# Minibinder mutations against a PBP-family phospholipid-binding protein

Target sequence: MASMTLTSPAFQPNEKIPPRYTCDGDNINPPLHIHDVPLGTRSLALIVDDPDAPKGTWTHWIVWNINPRTPEIAENTVPRESYAGKNTWHRNSYGGPCPPSGTHHYFFKLYALDTVPELAGNASREQLEEAMEGHVVATAELVGLYGRA

Starting binder: DYYARLSPRQQRAYDEMVEILKDNPDPSDAEFDRALEEVAARYGVPLREFFRVFEAAYMDALEDQ

Backbone model:
Amino acid sequence: MASMTLTSPAFQPNEKIPPRYTCDGDNINPPLHIHDVPLGTRSLALIVDDPDAPKGTWTHWIVWNINPRTPEIAENTVPRESYAGKNTWHRNSYGGPCPPSGTHHYFFKLYALDTVPELAGNASREQLEEAMEGHVVATAELVGLYGRA
Amino acid sequence: DYYARLSPRQQRAYDEMVEILKDNPDPSDAEFDRALEEVAARYGVPLREFFRVFEAAYMDALEDQ
Repeated sequence: MASMTLTSPAFQPNEKIPPRYTCDGDNINPPLHIHDVPLGTRSLALIVDDPDAPKGTWTHWIVWNINPRTPEIAENTVPRESYAGKNTWHRNSYGGPCPPSGTHHYFFKLYALDTVPELAGNASREQLEEAMEGHVVATAELVGLYGRA
Repeated sequence: DYYARLSPRQQRAYDEMVEILKDNPDPSDAEFDRALEEVAARYGVPLREFFRVFEAAYMDALEDQ
């Protein structure tokens, strides 16, 4: 079975995320490339988070209703007809890495769904995860690092 | 603690931004950006610097419910 994958031309897995995509630069989402989405997928969802944050997992970006045939998400772009929900800073947009200390791991988690979630445009991560329950047919993950030294 | 390392001016700006979010916990991105701009200007902190201060300090301070 072919495995869905998520990559970025801006950094290799477990490599430093360029400052451009962090609070120390332009604070925009990096470009992402999507490969081998399973046949029959109805939509994609993306969750970007940092489990290393001092008070528990910090959500940087949530996006759903991504067209399953989308080959890439360009930098500084929410895919056409998709929705971006609330991150932990209370924004409906990508928030870049901004660790208060140390080097953190940033997980770009892609989900292939057999459904199209019906959520309001300001939905929370919890609401998205509830809508995804029982509908995830594949996952992919890209991990980047960032520390402010 | 990240907040403790901030200058007094940065701390006052951060505290005001937190109060604004308490009063409007579901802002639009435009409302959020406007608030950052206004607070940064009020306390004389460059906007780009205040943005980084707020994001890091908020992450360090936010308690799980």

The site is mostly loops. Target Trp58, Trp89, Cys98 and Pro100 offer nonpolar surface, flanked by Cys23 to Asn27 and His90 to Ser93. The 65-residue binder meets it mainly through helices 2 and 3.

Every structure and outcome here is computed, and none is measured. Each candidate mutates the baseline, the best binder so far.

## F51R, E55D, M59H

In helix 3, Phe51 contacts target Cys23 and Asn27, Glu55 lies against target Trp89 and Cys98, and Met59 covers both target tryptophans and Pro100. Swap in F51R, E55D and M59H, and predicted binding is far weaker. No reliable pose emerges, perhaps because nonpolar packing gives way to shorter or more polar groups.

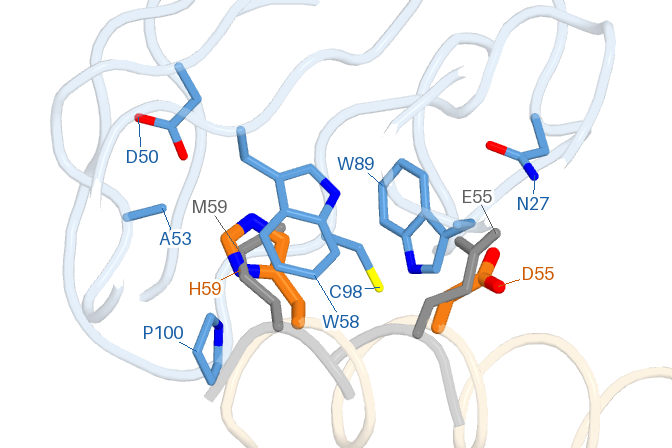
M59H and E55D near target Trp58, Trp89 and Cys98, with old side chains gray, new ones orange and target residues blue. Throughout, dashed lines are the polar contacts of just the one model drawn; the text follows the consensus of the predictions, so the two can differ.

## D29T, F32Q, Y58S

In helix 2, Asp29 hydrogen-bonds to target Asn92 and Ser93, and Phe32 rests on target Arg91. Tyr58, in helix 3, touches target Trp58, Trp89 and His90. The predicted effect on binding is positive, making this the baseline.

Thr29 keeps only the Asn92 bond, and Ser58 only the Trp58 contact. Gln32 adds hydrogen bonds to target Arg91 and the Trp89 backbone, a plausible but unisolated source of the gain.

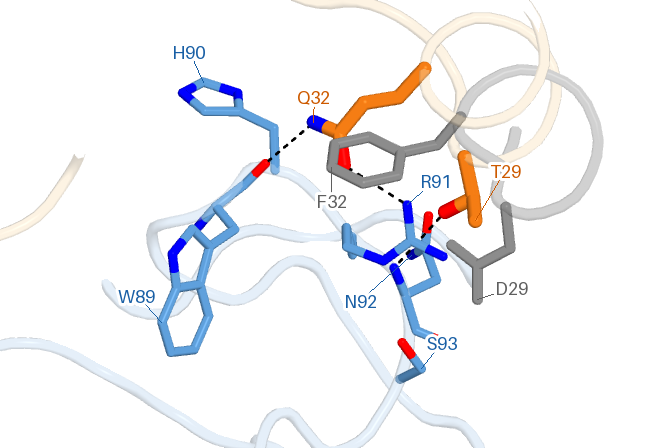
D29T and F32Q beside target Trp89 to Ser93.

## L21F, T29D, R48E

Leu21, in helix 1, has no lasting target contact. Thr29 bonds to the backbone of target Asn92, and Arg48, in helix 3, to that of target Gly25. With these mutations, predicted affinity falls sharply. The binder cannot be placed reliably; glutamate cannot donate arginine's hydrogen bond, which may contribute.

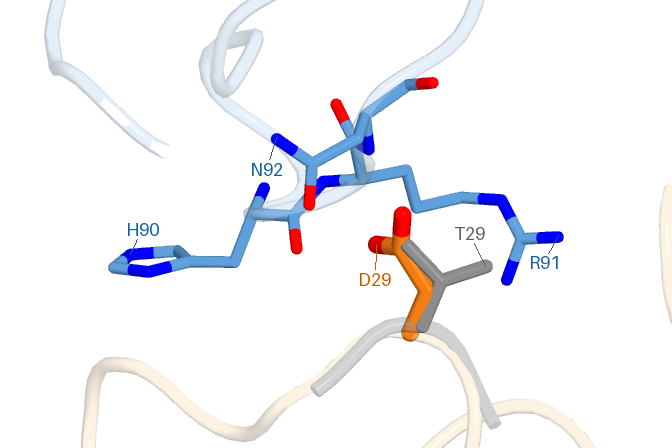
T29D near target Arg91 and Asn92, overlaid on the baseline pose.

## L21F, R48D

The same Leu21 mutation accompanies another acid in place of Arg48, the partner of target Gly25. This variant will presumably bind far more weakly, and its placement is uncertain. An acid near target Asp24 could be repelled, though Phe21 might also disturb the fold.

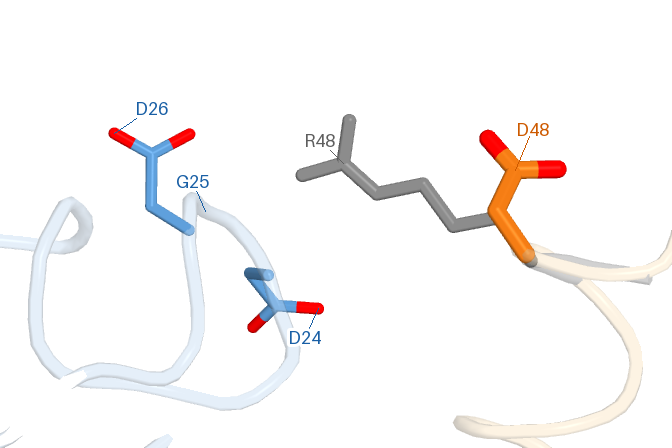
R48D beside target Asp24, Gly25 and Asp26, overlaid on the baseline pose.

## F51I, R52V, S58A

Phe51 now touches target Arg91, Arg52 meets target Cys23, and Ser58 meets target Trp58. Swap these in and the binder is predicted to be much weaker. No dependable complex forms, possibly because adjacent beta-branched residues strain helix 3.

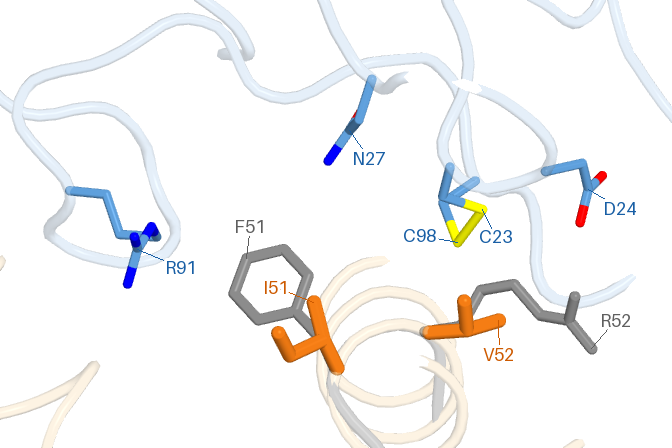
R52V and F51I near target Cys23, Asp24 and Arg91, overlaid on the baseline pose.

## R5V, P25S, E63Q

Among these loop residues, Arg5 bonds to the target Pro100 backbone, while Pro25 and Glu63 graze target His90 and Lys55, respectively. The computed effect on binding is strongly negative. None of the replacements holds a contact, and the binder shifts, losing backbone bonds from Thr29 and Gln32. Losing Arg5's bond or proline's rigidity could be responsible.

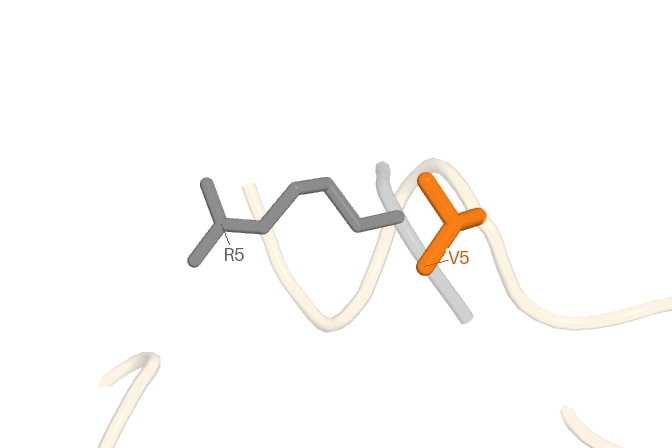
R5V, with the baseline binder overlaid on the new pose.

## Q32F, R48V, A56S

Gln32 bonds to target Trp89 and Arg91, and Arg48 to target Gly25. Ala56, in helix 3, brushes target Cys98 and Pro100. Modelled affinity drops steeply, with no trustworthy pose. Neither phenylalanine nor valine can replace the side-chain hydrogen bonds, a likely cost.

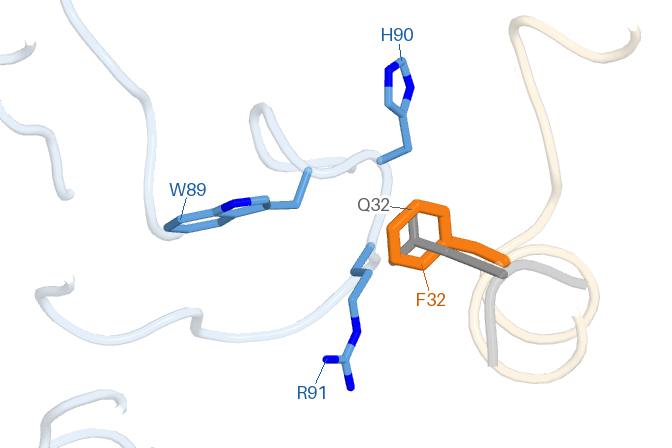
Q32F beside target Trp89, His90 and Arg91.

## R52L, S58F

Arg52 lies against target Cys23, and Ser58 against target Trp58. The variant is expected to bind much less well than the baseline. Docking is unresolved. Leucine may suit the polar surroundings of target Asp24 poorly, or phenylalanine may crowd the tryptophan.

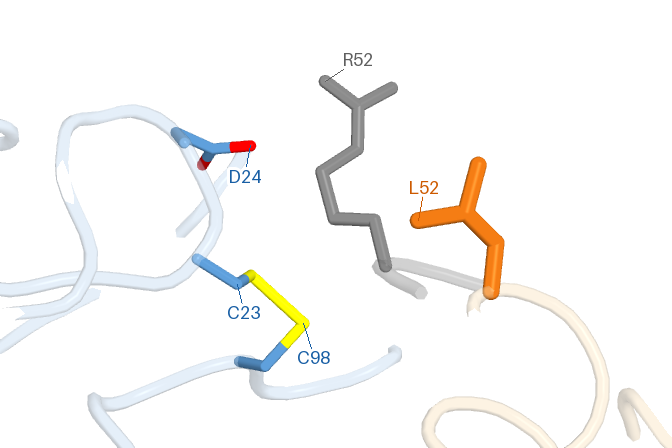
R52L near target Cys23, Asp24 and Cys98.

## Q32E, A56L

Gln32 bonds to target Arg91 and the Trp89 backbone, while Ala56 sits just off target Cys98 and Pro100. Swap in Q32E and A56L, and predicted binding is far weaker, with no settled pose. Glutamate lacks the amide's hydrogen-bond donor, and leucine may be too bulky.

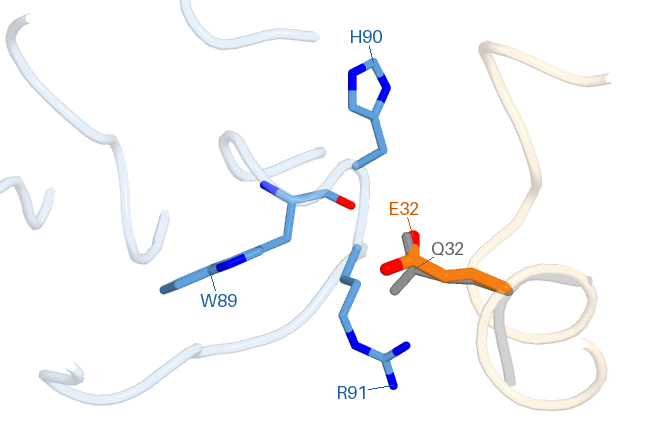
Q32E beside target Trp89, His90 and Arg91, overlaid on the baseline pose.

## P25G, M59V, L62I

Met59 spans target Trp58, Trp89, Cys98 and Pro100. Pro25 skims target His90, and Leu62 skims target Lys55. The predicted effect on binding is sharply negative. The pose moves, Gly25 and Val59 hold no contact, and Ile62 only grazes target His90. Valine probably lacks methionine's reach.

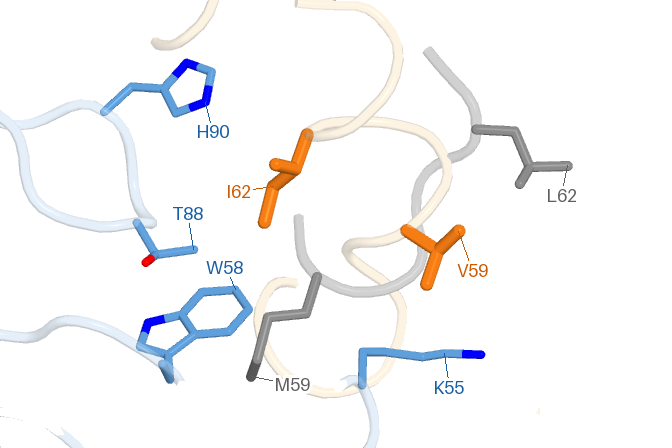
M59V and L62I near target Lys55, Trp58 and His90, with the baseline binder overlaid on the new pose.

## P27L, R48H, A56G

Loop residue Pro27 lightly touches target His90, Arg48 bonds to target Gly25, and Ala56 borders target Pro100. Computed affinity falls a long way, and the binding mode is uncertain. Histidine may be too short for the bond, and glycine may loosen helix 3.

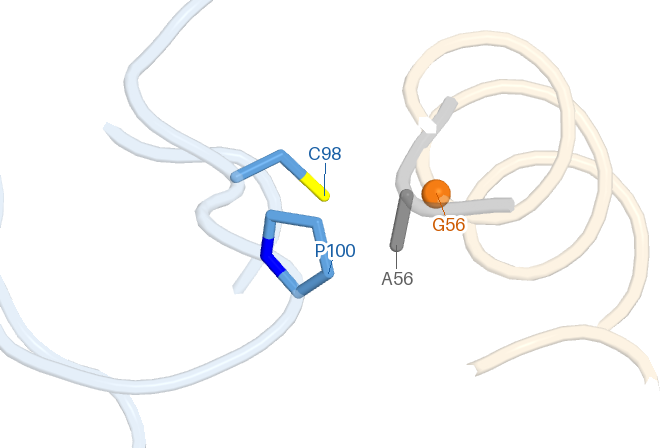
A56G beside target Cys98 and Pro100.

## T29Y, Q32V, M59W

Thr29 and Gln32 bond along target Trp89 to Asn92, while Met59 sits against the target tryptophans. This variant will presumably bind far more weakly. No convincing pose results; lost hydrogen bonds and added aromatic bulk are both possible causes.

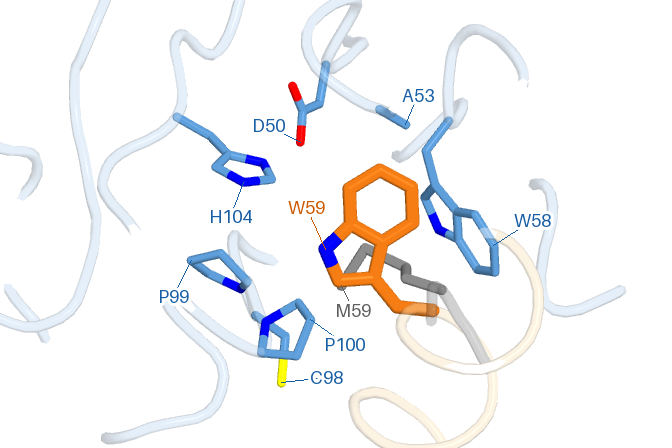
M59W near target Trp58, Cys98 and Pro100.

## P27Y, R48L, E63K

Pro27 and Glu63 make glancing contacts with target His90 and Lys55, respectively, and Arg48 bonds to target Gly25. Swap these in and the modelled binder is much weaker. Lys63 gains contacts with target Thr57 and Trp58, but Tyr27 and Leu48 hold none. Gln32 also loses its bond to target Trp89, so the losses seem to outweigh the gain.

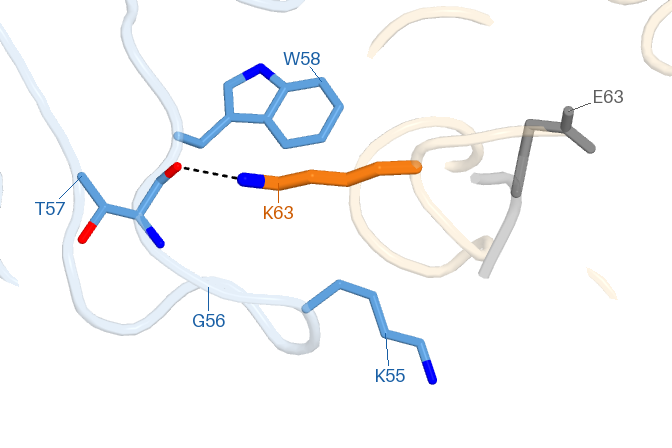
E63K beside target Lys55 to Trp58, with the baseline binder overlaid on the new pose.

## T29D, E55L

Thr29 bonds to target Asn92. Glu55 bonds to target Asn27 and lies against target Trp89 and Cys98. The predicted effect on binding is favorable, and both mutations enter the baseline.

Asp29 recovers its bond to target Ser93 and its packing against Arg91 and Asn92. Leu55 gives up the Asn27 bond but keeps the packing and a backbone bond to Trp89. Removing a charge from this nonpolar surface probably helps, though either mutation could contribute.

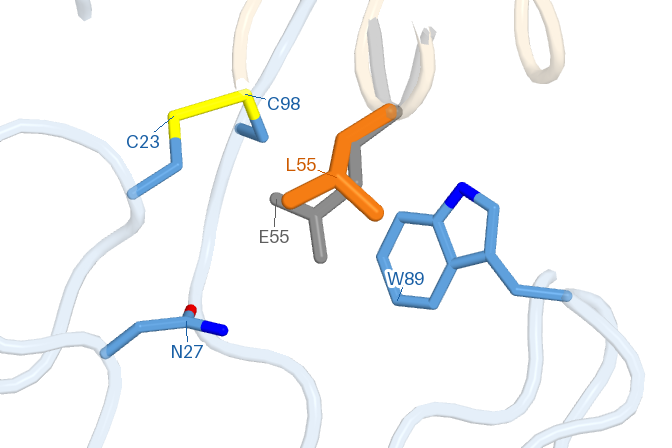
E55L among target Cys23, Asn27, Trp89 and Cys98.

## Q32M, M59F, D60T

Gln32 bonds to target Trp89 and Arg91, Met59 covers the target tryptophans, and Asp60 touches target Pro100. Predicted affinity falls heavily. Phe59 actually touches more of the target, and Thr60 reaches target Pro54 and Lys55. Met32 packs against target His90 and Arg91 without hydrogen bonding, which may be the cost, but the contacts do not settle it.

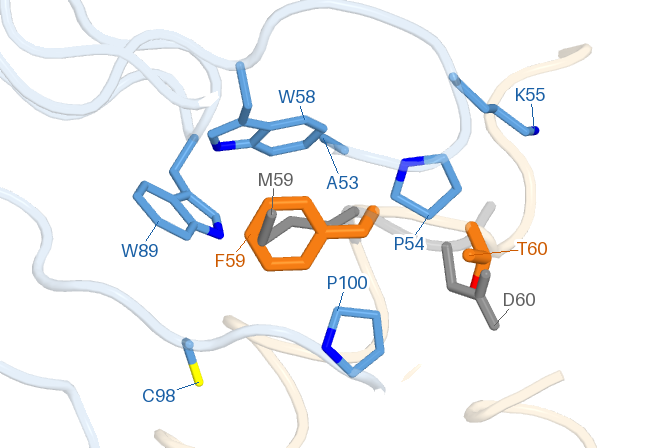
M59F and D60T near target Pro54, Lys55, Trp58 and Pro100.

## P27Y, R52Q, L55M

Pro27 makes a backbone bond to target Lys86. Arg52 touches target Cys23 near the like-charged target Arg148, and Leu55 rests on target Trp89 and Cys98. This variant is expected to bind more strongly and becomes the baseline.

Tyr27 only grazes Lys86. Gln52 removes the like charge and bonds to target Asp24 and the Cys23 backbone. Met55 extends the packing to target Cys23, Asn27 and Gly95. Elsewhere, Gln32 switches its backbone partner to target His90, and Phe54 meets target Trp89. Better electrostatics and fuller packing plausibly share the credit.

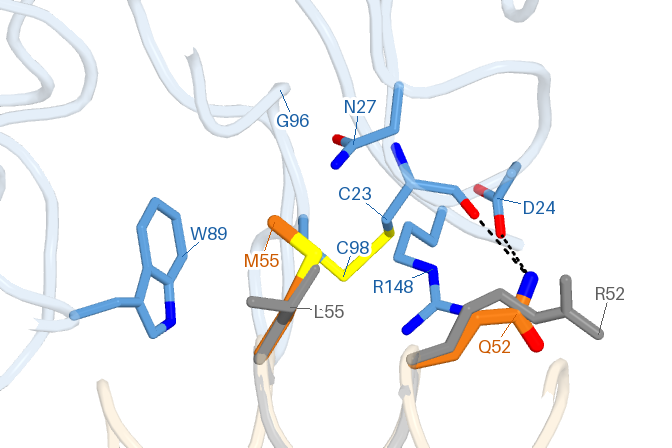
L55M and R52Q near target Cys23, Asp24, Trp89 and Arg148.

## Y2L, Q32F, M55V

Tyr2 rests on target Pro100, Gln32 bonds to target His90 and Arg91, and Met55 reaches from target Trp89 to Cys23. Swap these in and predicted binding is weaker, so the baseline stands. Leu2 scarcely reaches Pro100, Phe32 only packs against Arg91, and Val55 retains just Trp89 and Cys98. Each loss may contribute.

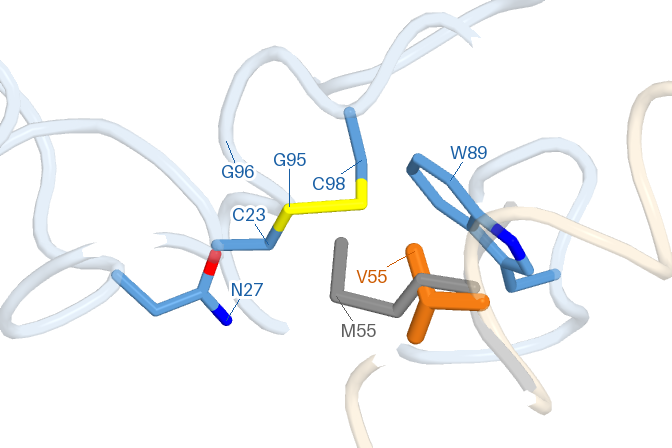
M55V near target Cys23, Asn27, Trp89 and Cys98.

## The final design

The best candidate is the one introducing P27Y, R52Q and L55M. Relative to the start, it carries P27Y, F32Q, R52Q, E55M and Y58S, and is predicted to bind far better, with a confidently modelled interface.

Final binder: DYYARLSPRQQRAYDEMVEILKDNPDYSDAEQDRALEEVAARYGVPLREFFQVFMAASMDALEDQ

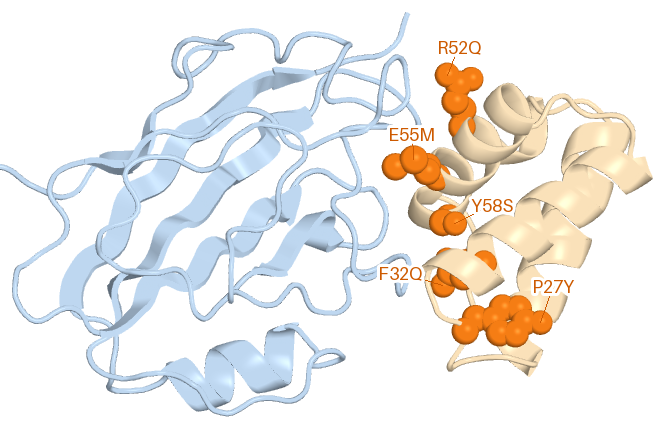
The final complex, with the target pale blue, the binder pale orange and side chains differing from the start as orange spheres.

## What the target wants

Since mutations always come in groups, these preferences are inferences. The predictions favor long, flexible, nonpolar side chains at the center: binder Met55 and Met59 over target Trp89, Cys98, Trp58 and Pro100. Binder Phe54, Tyr2 and a small Ser58 complete the packing.

At the edges they favor hydrogen bonding. Binder Arg48 and a neutral Gln52 engage target Cys23 to Gly25. Binder Gln32 and Asp29 engage target His90 to Ser93, with threonine also tolerated at 29, while binder Asp33 pairs with target Arg91.

The predictions argue against replacing binder Arg48, Gln32, Ala56 or Met59, against short side chains at 55, and against purely nonpolar ones at 52. Extra contacts alone do not ensure better predicted binding, particularly when the flanking hydrogen bonds are lost.